User: The target is an Imm63 family immunity protein from Clostridium, possibly one domain of it, and the binder is a 92-residue minibinder. Here are the two starting sequences.
Target: MKKSAYHYVISEKRQEIKHQVTKNLDELLYSTFKYITFEMACDYEVRNRMEGQDFRRLLFNKQLELINLISEEFSLLLKTEIEVILKKYPFKD
Starting binder: NSFADRTMKEYADPEKKAKLPDGILLAMELVIKLARSGKNPELLNRITSDYGPDFPRLYRELIAQGKVEISESERKRNEKILAEFEEVLAAQ

The predicted pose of the binder on its target:
């Protein structure tokens, strides 16, 4: 994967998560823990990059693992969001 | 802009603000559970570093402002959650 595409995708996702408008308290807590786990998953993916694989595979799997340690309910919400993303932007590997 | 500051701005409406104490208690319970599990010290440290002081501060401010009637048993449970969370912070 080209370096500039990685930085663009990661930067866009960071901004979306960081500035997500919350409508209720569950969404506030979810967005908070989603942000922390996303940052940690990014660090993990960069350190464990697998050539020839879409980087989002490691990133999404690690984020799901981390947020599930906090709340199974939040993990299920995140799975749903990832499914929506993948319908629009399927893995490319 | 801290988590507490942003939350107080977004939930300035009294009706929305009334639900915040329960949510903040839930956040602290989730962190306590994570701490007791021992499963990922790095994740715990990141959460407590980023949000740790904000949760009890926000809870106390909201309770001081609110007219929420709760039973004595609920009060004791909530105070126990707060005390346990602060022990988690002190251990970090």
What does the binder sit on?

Advisor: Mostly helices of the target, with an oily centre: Leu28, Leu29, Phe33, Ile36, Met40, Leu66, Leu69 and Ile70. Thr22, Asn24 and Asp43 add polar spots. The binder covers this with three helices and the loops between them. None of these binders has been made or tested; structures and binding effects alike are computed.

User: First round: Tyr11→Gln and Asn40→Glu, both in loops, plus Tyr51→Ser on helix 3. Is this variant expected to keep, gain or lose binding to the target?

Advisor: Likely to lose binding, by a large margin. In the starting design, Tyr11's side chain hydrogen-bonds to the backbone of target Asn24 and packs against Asn24 and Leu28. Asn40 rests on Leu69, and Tyr51 on Thr32 and Ile36. The variant has no reliable predicted pose, so there are no new contacts to read. Losing two aromatic rings may be the problem, but the three mutations can't be separated here. The starting design remains the working design.

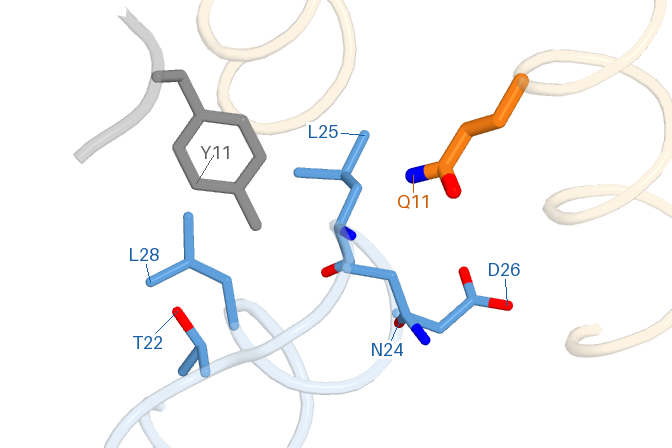
Tyr11→Gln, new side chain orange and old one gray, laid onto the earlier design's pose, with target residues Thr22, Asn24, Leu25, Asp26 and Leu28 in blue. Only one of the repeated predictions is pictured each time, with dashes for its possible hydrogen bonds; a bond that most other predictions lack is treated as absent in the text.

User: Next, Asn40→Ala, Leu43→Trp and Asp50→Leu, the last two on helix 3. After these mutations, does binding to the target go down?

Advisor: Yes, the prediction is that it goes down, and far. Leu43 starts out packed among the target's Met40, Leu66, Leu69 and Ile70, while Asn40 touches Leu69 and Asp50 only grazes Ile36. Again the model gives no trustworthy pose. Tryptophan is much larger than leucine and may not fit among those side chains, though the other two mutations could share the blame. The working design is unchanged.

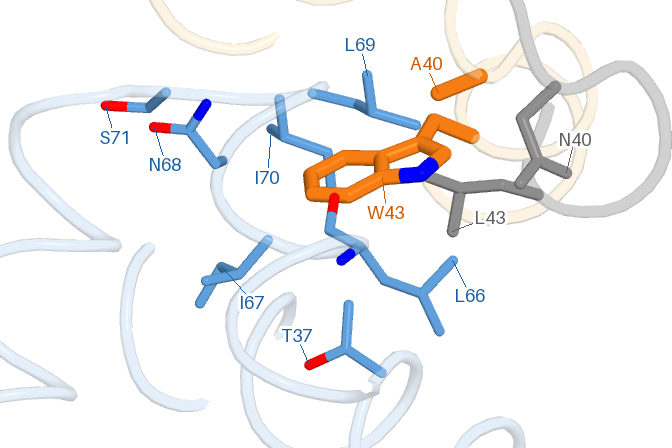
Leu43→Trp and Asn40→Ala laid onto the earlier design's pose, near target residues Leu66, Leu69 and Ile70.

User: Before Tyr51→Glu goes on an order sheet, tell me: does it hurt binding to the target?

Advisor: Yes, binding is predicted to suffer badly. This time the mutation stands alone, so the result belongs to position 51. Tyr51 packs on the target's Thr32 and Ile36; with glutamate, no dependable pose is predicted. The likely reason is that a negative charge is a poor substitute for an aromatic ring beside isoleucine. Tyr51 stays.

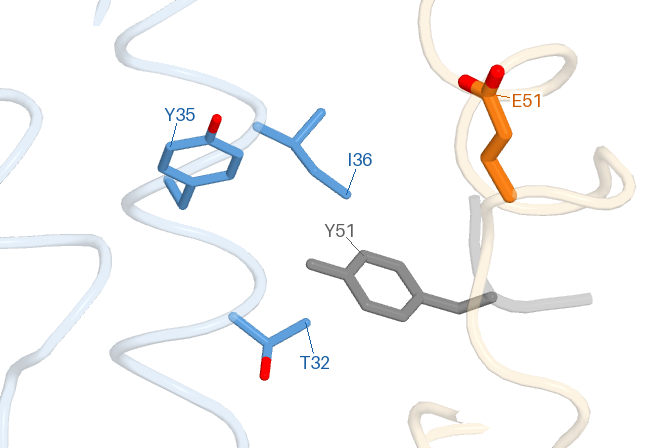
Tyr51→Glu laid onto the earlier design's pose, with target residues Thr32, Tyr35 and Ile36.

User: One turn of the helix back is Asp50→Ala. A colleague thinks this variant binds the target more poorly than the working design. Is that true?

Advisor: No, it is predicted to bind more strongly, a plain improvement. The direct contact hardly changes: both Asp50 and Ala50 only brush Ile36. Elsewhere, the binder's Val31 now packs on the target's Phe33. Removing a charge next to an oily residue may help, but the contacts explain the gain only in part. Ala50 is carried forward in the new working design.

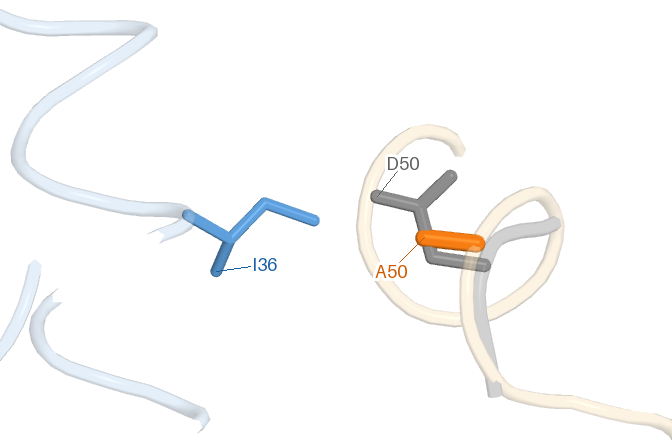
Asp50→Ala beside target residue Ile36.

User: Now Lys19→Glu on helix 2, which reverses a charge. Should we expect it to keep, gain or lose binding?

Advisor: Likely to lose some: the prediction is worse, though not drastically so. Lys19 lightly touches the target's Leu25, whereas Glu19 packs on Val21, and Val31 gives up its contact with Phe33. A charged side chain against valine is a weak match, which may be part of the cost. Lys19 stays for now.

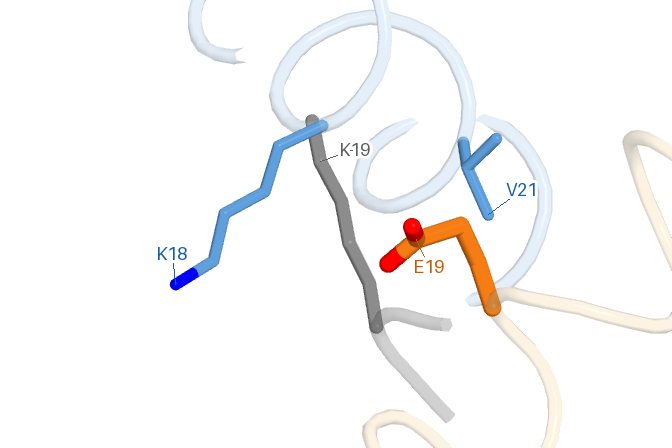
Lys19→Glu, with target residues Lys18 and Val21.

User: Back to the loop, with Tyr11→Thr. Is binding to the target going down after this mutation?

Advisor: Yes, it is predicted to go down a long way. In the working design, Tyr11 hydrogen-bonds to Thr22 and to the backbone of Asn24, and packs on Leu28. Thr11 holds no steady contact with the target. The pose shifts too, and Leu43 loses Leu66 while Arg46 loses Ile36. Threonine is probably too small to replace the tyrosine. Tyr11 stays.

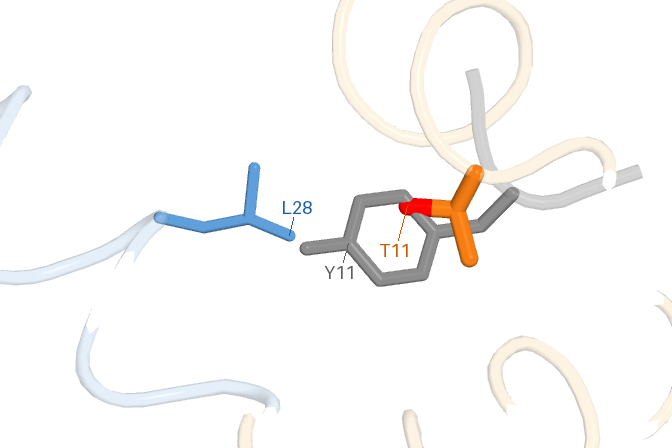
Tyr11→Thr near target residue Leu28, with the old binder laid onto the new pose.

User: Leu34→Ala on helix 2 simply trims a side chain. Does it hurt binding to the target?

Advisor: Yes, the model expects binding to suffer severely. Leu34 packs on the target's Leu69, and with alanine there the pose can no longer be predicted with confidence. Alanine offers much less oily surface, which is the probable reason. Leu34 stays in the working design.

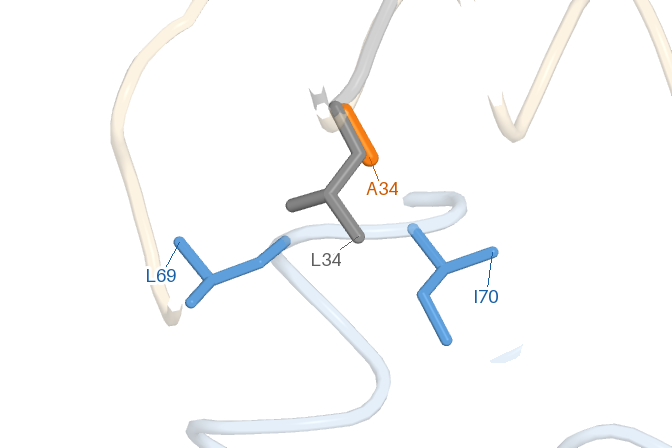
Leu34→Ala laid onto the earlier design's pose, with target residues Leu69 and Ile70.

User: Thr7→Ser on helix 1 removes just one methyl group. Would it be right to say that this variant binds more poorly than the working design?

Advisor: Yes, that is the prediction, and the drop is large. Thr7 only grazes the target's Leu28; Ser7 has no steady contact, and the whole binder settles in a different pose. So light a contact doesn't explain so big a fall, and the cause remains unclear. Thr7 is kept.

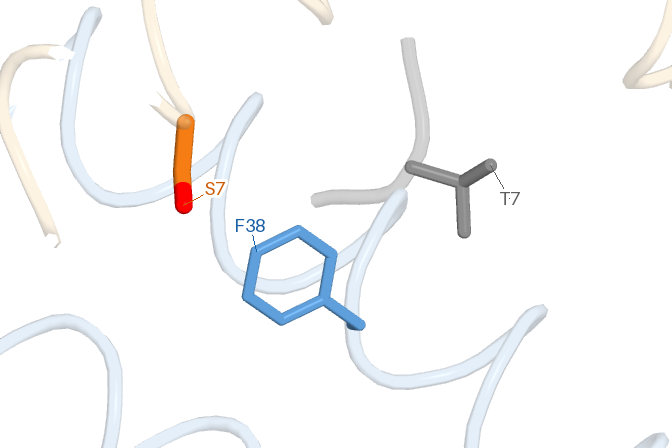
Thr7→Ser near target residue Phe38, with the old binder laid onto the new pose.

User: Three at once: Lys16→Thr and Gly23→Phe on helix 2, and Ile47→Tyr on helix 3. Keep, gain or lose?

Advisor: Likely to lose, and heavily. Ile47 packs on the target's Phe33, Ile36 and Ile70. Gly23 lightly touches Leu25 and Leu29, and Lys16 has no steady contact. No firm pose is predicted for the variant. The larger, more polar tyrosine may not suit Ile47's oily surroundings, but this round can't single it out. All three original residues stay.

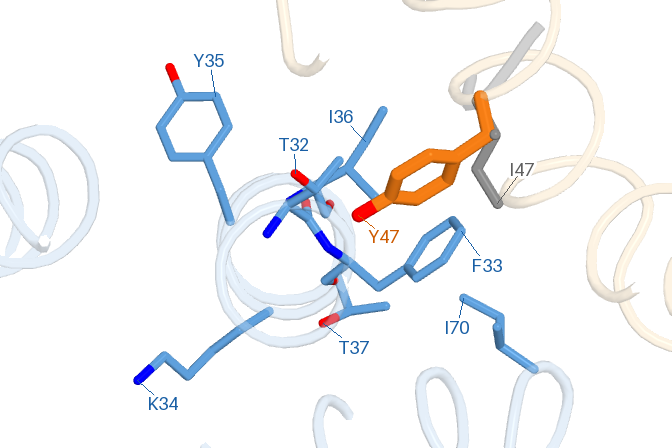
Ile47→Tyr laid onto the earlier design's pose, among target residues Phe33, Ile36 and Ile70.

User: Glu10→Met puts an oily side chain at the end of helix 1. Does binding go down after that?

Advisor: Yes, by prediction it goes down sharply, even though the residue gains contacts. Glu10 has no steady partner in the working design, while Met10 packs on the target's Val21 and Leu28. The pose shifts as well, so the new contacts may come at the expense of the overall fit. The contacts alone don't settle it. Glu10 stays.

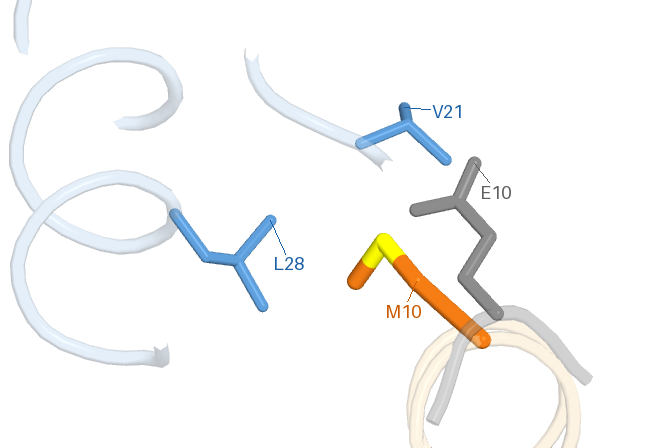
Glu10→Met, with target residues Val21 and Leu28.

User: Tyr11→Phe keeps the ring and drops only the hydroxyl. Does it hurt binding to the target?

Advisor: Yes, the predicted harm is large. Phe11 still packs, now on the target's Lys23, Asn24 and Leu25, but the hydrogen bonds to Thr22 and the Asn24 backbone are gone, as is the packing on Leu28. Val31 also loses Phe33, and Arg46 loses Ile36. Since phenylalanine can't make those hydrogen bonds, the hydroxyl seems to matter here. Tyr11 stays.

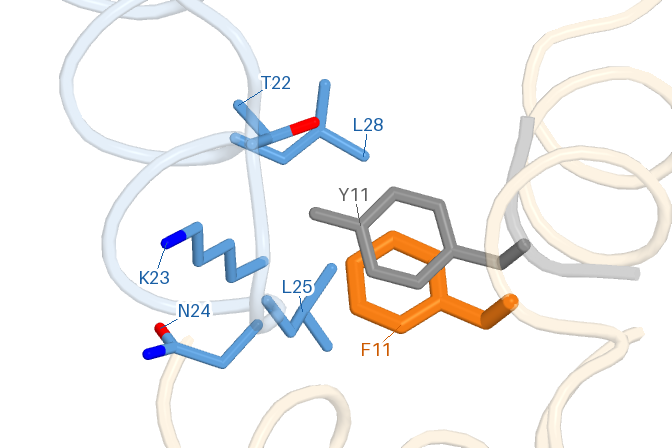
Tyr11→Phe, with target residues Thr22, Lys23, Asn24, Leu25 and Leu28.

User: Next come Asp13→Thr in the loop, with Pro21→Ala and Gly23→Val on helix 2. Is this variant a poorer binder than the working design?

Advisor: Yes, much poorer, according to the prediction. That is hard to trace, because Asp13 and Pro21 have no steady target contact and Gly23 only skims Leu25 and Leu29. The variant has no confident pose to inspect. Any of the three could be responsible, so the working design keeps them all.

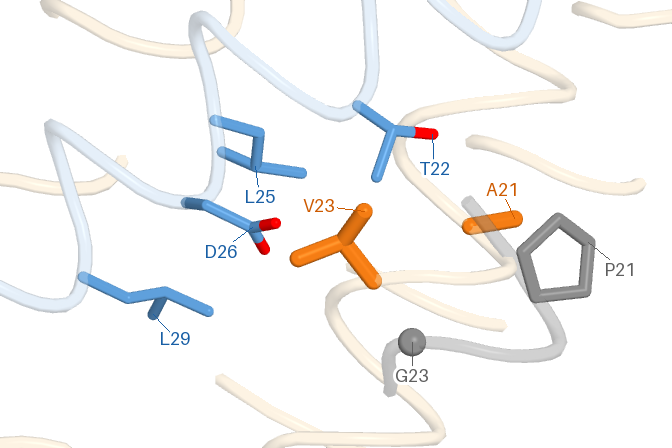
Gly23→Val and Pro21→Ala near target residues Thr22, Leu25, Asp26 and Leu29.

User: Helix 2 again: Lys16→Asn, Lys19→Glu and Gly23→Lys together. Is the variant expected to keep, gain or lose binding?

Advisor: Likely to gain: a plain predicted improvement. Lys23 packs on the target's Leu25, where Gly23 only brushed it, and Tyr11 adds packing on Asn24. Asn16 and Glu19 each touch Leu25 lightly. Lysine's long chain may cover Leu25 better than glycine can, but the three mutations aren't separated. Lys19→Glu alone was predicted to be worse, so its effect may depend on its neighbours. All three join Ala50 in the new working design.

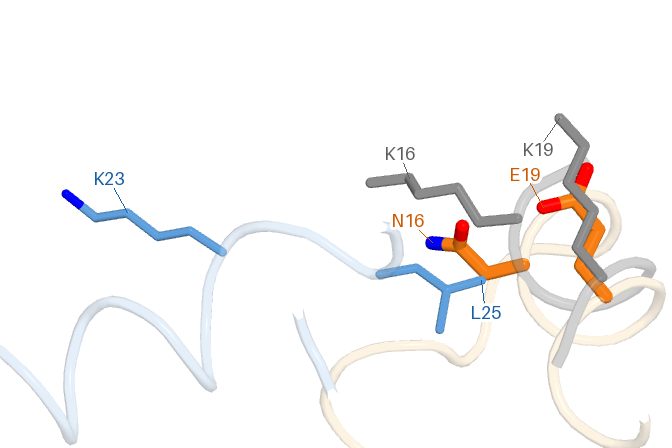
Lys16→Asn and Lys19→Glu, with target residues Lys23 and Leu25.

User: With lysine now at 23, consider Lys23→Phe. Does binding to the target go down?

Advisor: Yes, the model has it falling steeply. Phe23 packs on both Leu25 and Leu29 of the target, and the binder's Arg6 picks up Leu28. Yet Tyr11 loses its packing on Asn24, Leu25 and Leu28. The bulky ring may be crowding Tyr11 out, a poor exchange. Lys23 stays.

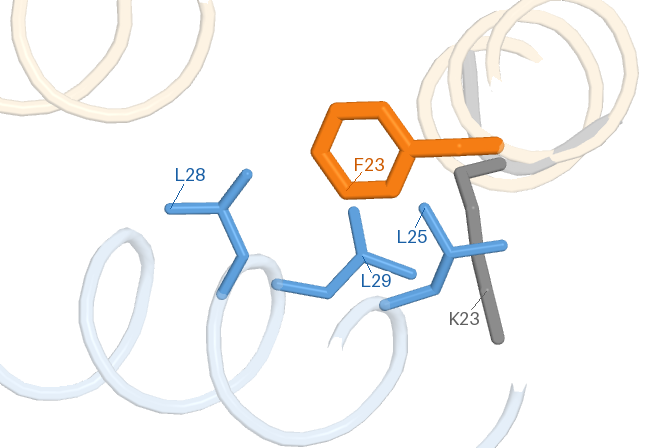
Lys23→Phe near target residues Leu25, Leu28 and Leu29, with the old binder laid onto the new pose.

User: Phe3→Tyr on helix 1, Lys33→Arg on helix 2 and Asn45→Arg on helix 3: do they hurt binding to the target?

Advisor: No, they are predicted to be essentially neutral as a set, though the pose is different. Phe3 packs on the target's Leu28 and Thr32; Tyr3 sits on Ile85 instead. Arg33 packs on Leu25, where Lys33 barely met Ile70, and residue 45 has no steady contact either way. New contacts may be offsetting lost ones. With no clear gain, none of the three is carried forward.

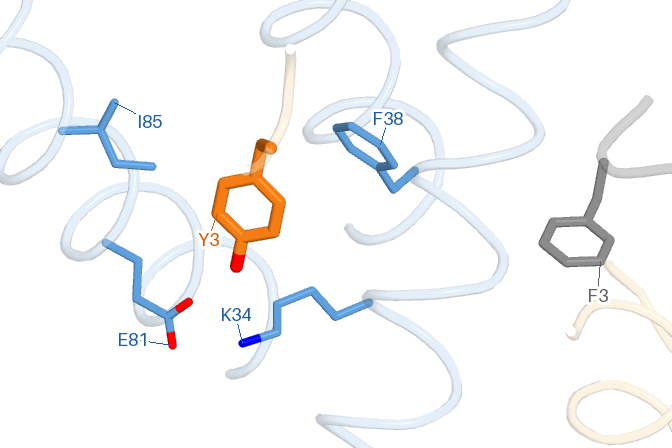
Phe3→Tyr near target residues Lys34, Phe38, Glu81 and Ile85, with the old binder laid onto the new pose.

User: Now Leu20→Ile on helix 2, Lys39→Asn in a loop and Tyr51→Leu on helix 3. Would you agree that this variant binds more poorly than the working design?

Advisor: Yes, far more poorly, by prediction. Tyr51 gives up Thr32 and Ile36, and Leu51 just touches Leu29. Residue 39 keeps Leu69, and residue 20 keeps only a light touch on Leu25. The pose shifts, and Tyr11 loses Asn24, Leu25 and Leu28. Phe3 gains Leu25 and Arg46 gains a salt bridge with Glu39, evidently not enough to compensate. Leucine lacks tyrosine's ring, a possible factor, but the mutations came together. The working design stands.

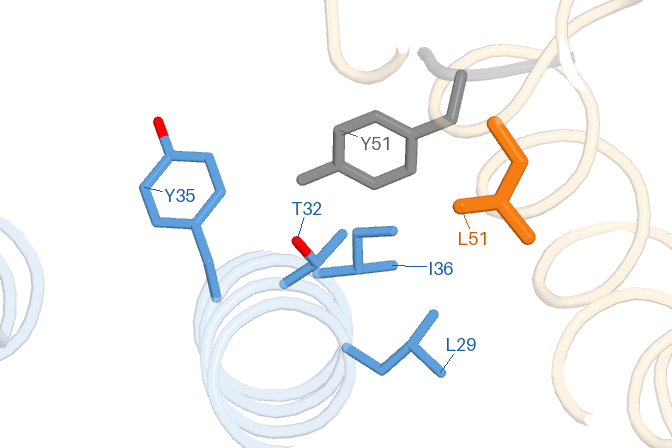
Tyr51→Leu, with target residues Leu29, Thr32, Tyr35 and Ile36.

User: Asn16→Trp places a large ring on helix 2. Keep, gain or lose?

Advisor: Likely to lose, with a large predicted drop. Asn16 only skims the target's Leu25. Trp16 packs on Tyr35, Phe38 and Glu39, but the pose shifts and Lys23 loses Leu25. So big a side chain may be pulling the binder out of its earlier position. Asn16 stays.

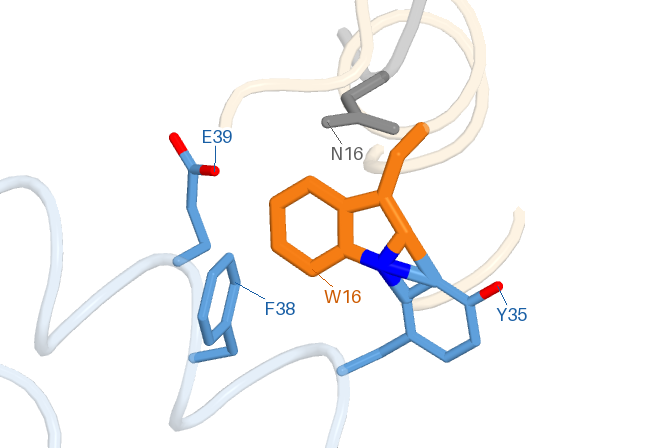
Asn16→Trp near target residues Tyr35, Phe38 and Glu39, with the old binder laid onto the new pose.

User: And Ala27→Ser on helix 2, with Arg46→Met and Tyr51→Asn on helix 3: is binding going down?

Advisor: Yes, it is predicted to go down greatly. Ala27 packs on the target's Leu29, and Tyr51 on Thr32 and Ile36. Arg46 packs on Ile36 and Met40 and forms a salt bridge with Asp43. Methionine has no charge to keep that bridge, which may contribute, but with three mutations and no reliable pose the cause can't be assigned. All three residues stay.

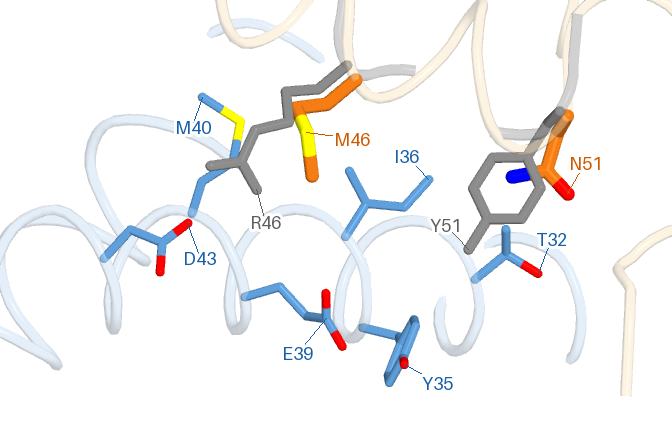
Arg46→Met and Tyr51→Asn, with target residues Thr32, Ile36, Met40 and Asp43.

User: So which design is the overall best?

Advisor: The one carrying Asp50→Ala, Lys16→Asn, Lys19→Glu and Gly23→Lys. It is predicted to bind far better than the starting design.
Final binder: NSFADRTMKEYADPENKAELPDKILLAMELVIKLARSGKNPELLNRITSAYGPDFPRLYRELIAQGKVEISESERKRNEKILAEFEEVLAAQ

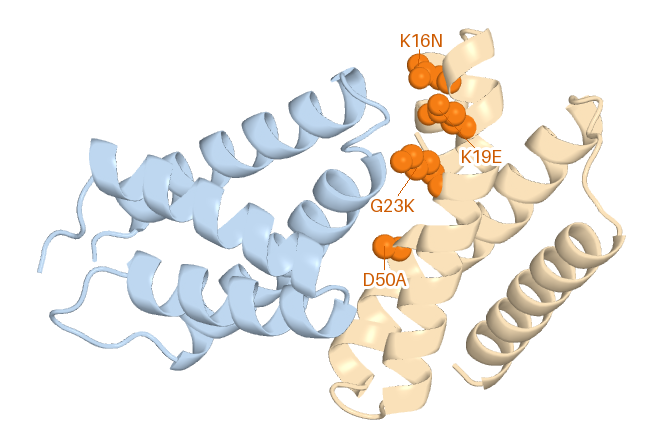
The whole final complex, target pale blue and binder pale orange, with the side chains that differ from the start as orange spheres.

User: What does this target want from a binder, then?

Advisor: The predictions favor an oily core with a few well-placed polar groups. Tyr11 is the clearest case: threonine and phenylalanine each cost a lot on their own, so both size and hydroxyl seem to count. In the final model, though, it is listed as packing on Asn24, Leu25 and Leu28, without a hydrogen bond. At 51, keep the tyrosine against Thr32 and Ile36. Glutamate fails there alone, and serine, leucine and asparagine fail in company.

Leu34 should stay large and oily to cover Leu69. Leu43 and Ile47 fill the centre, and the predictions give no support for swapping in bulkier rings, though those were only tried alongside other mutations. Arg46 can pair with Asp43 while packing on Ile36 and Met40, but its worth was never isolated.

At the edges, small or flexible looks safer than bulky. Alanine beats aspartate at 50. Lysine at 23 suits Leu25, while phenylalanine there costs Tyr11 its contacts. Avoid tryptophan at 16 and methionine at 10: both gain contacts, yet the pose shifts and predicted binding falls. Glutamate at 19 is acceptable only in the company of Asn16 and Lys23, as far as these predictions show. Even Thr7→Ser looks costly for no clear reason, so a light contact isn't proof that a position is free to change.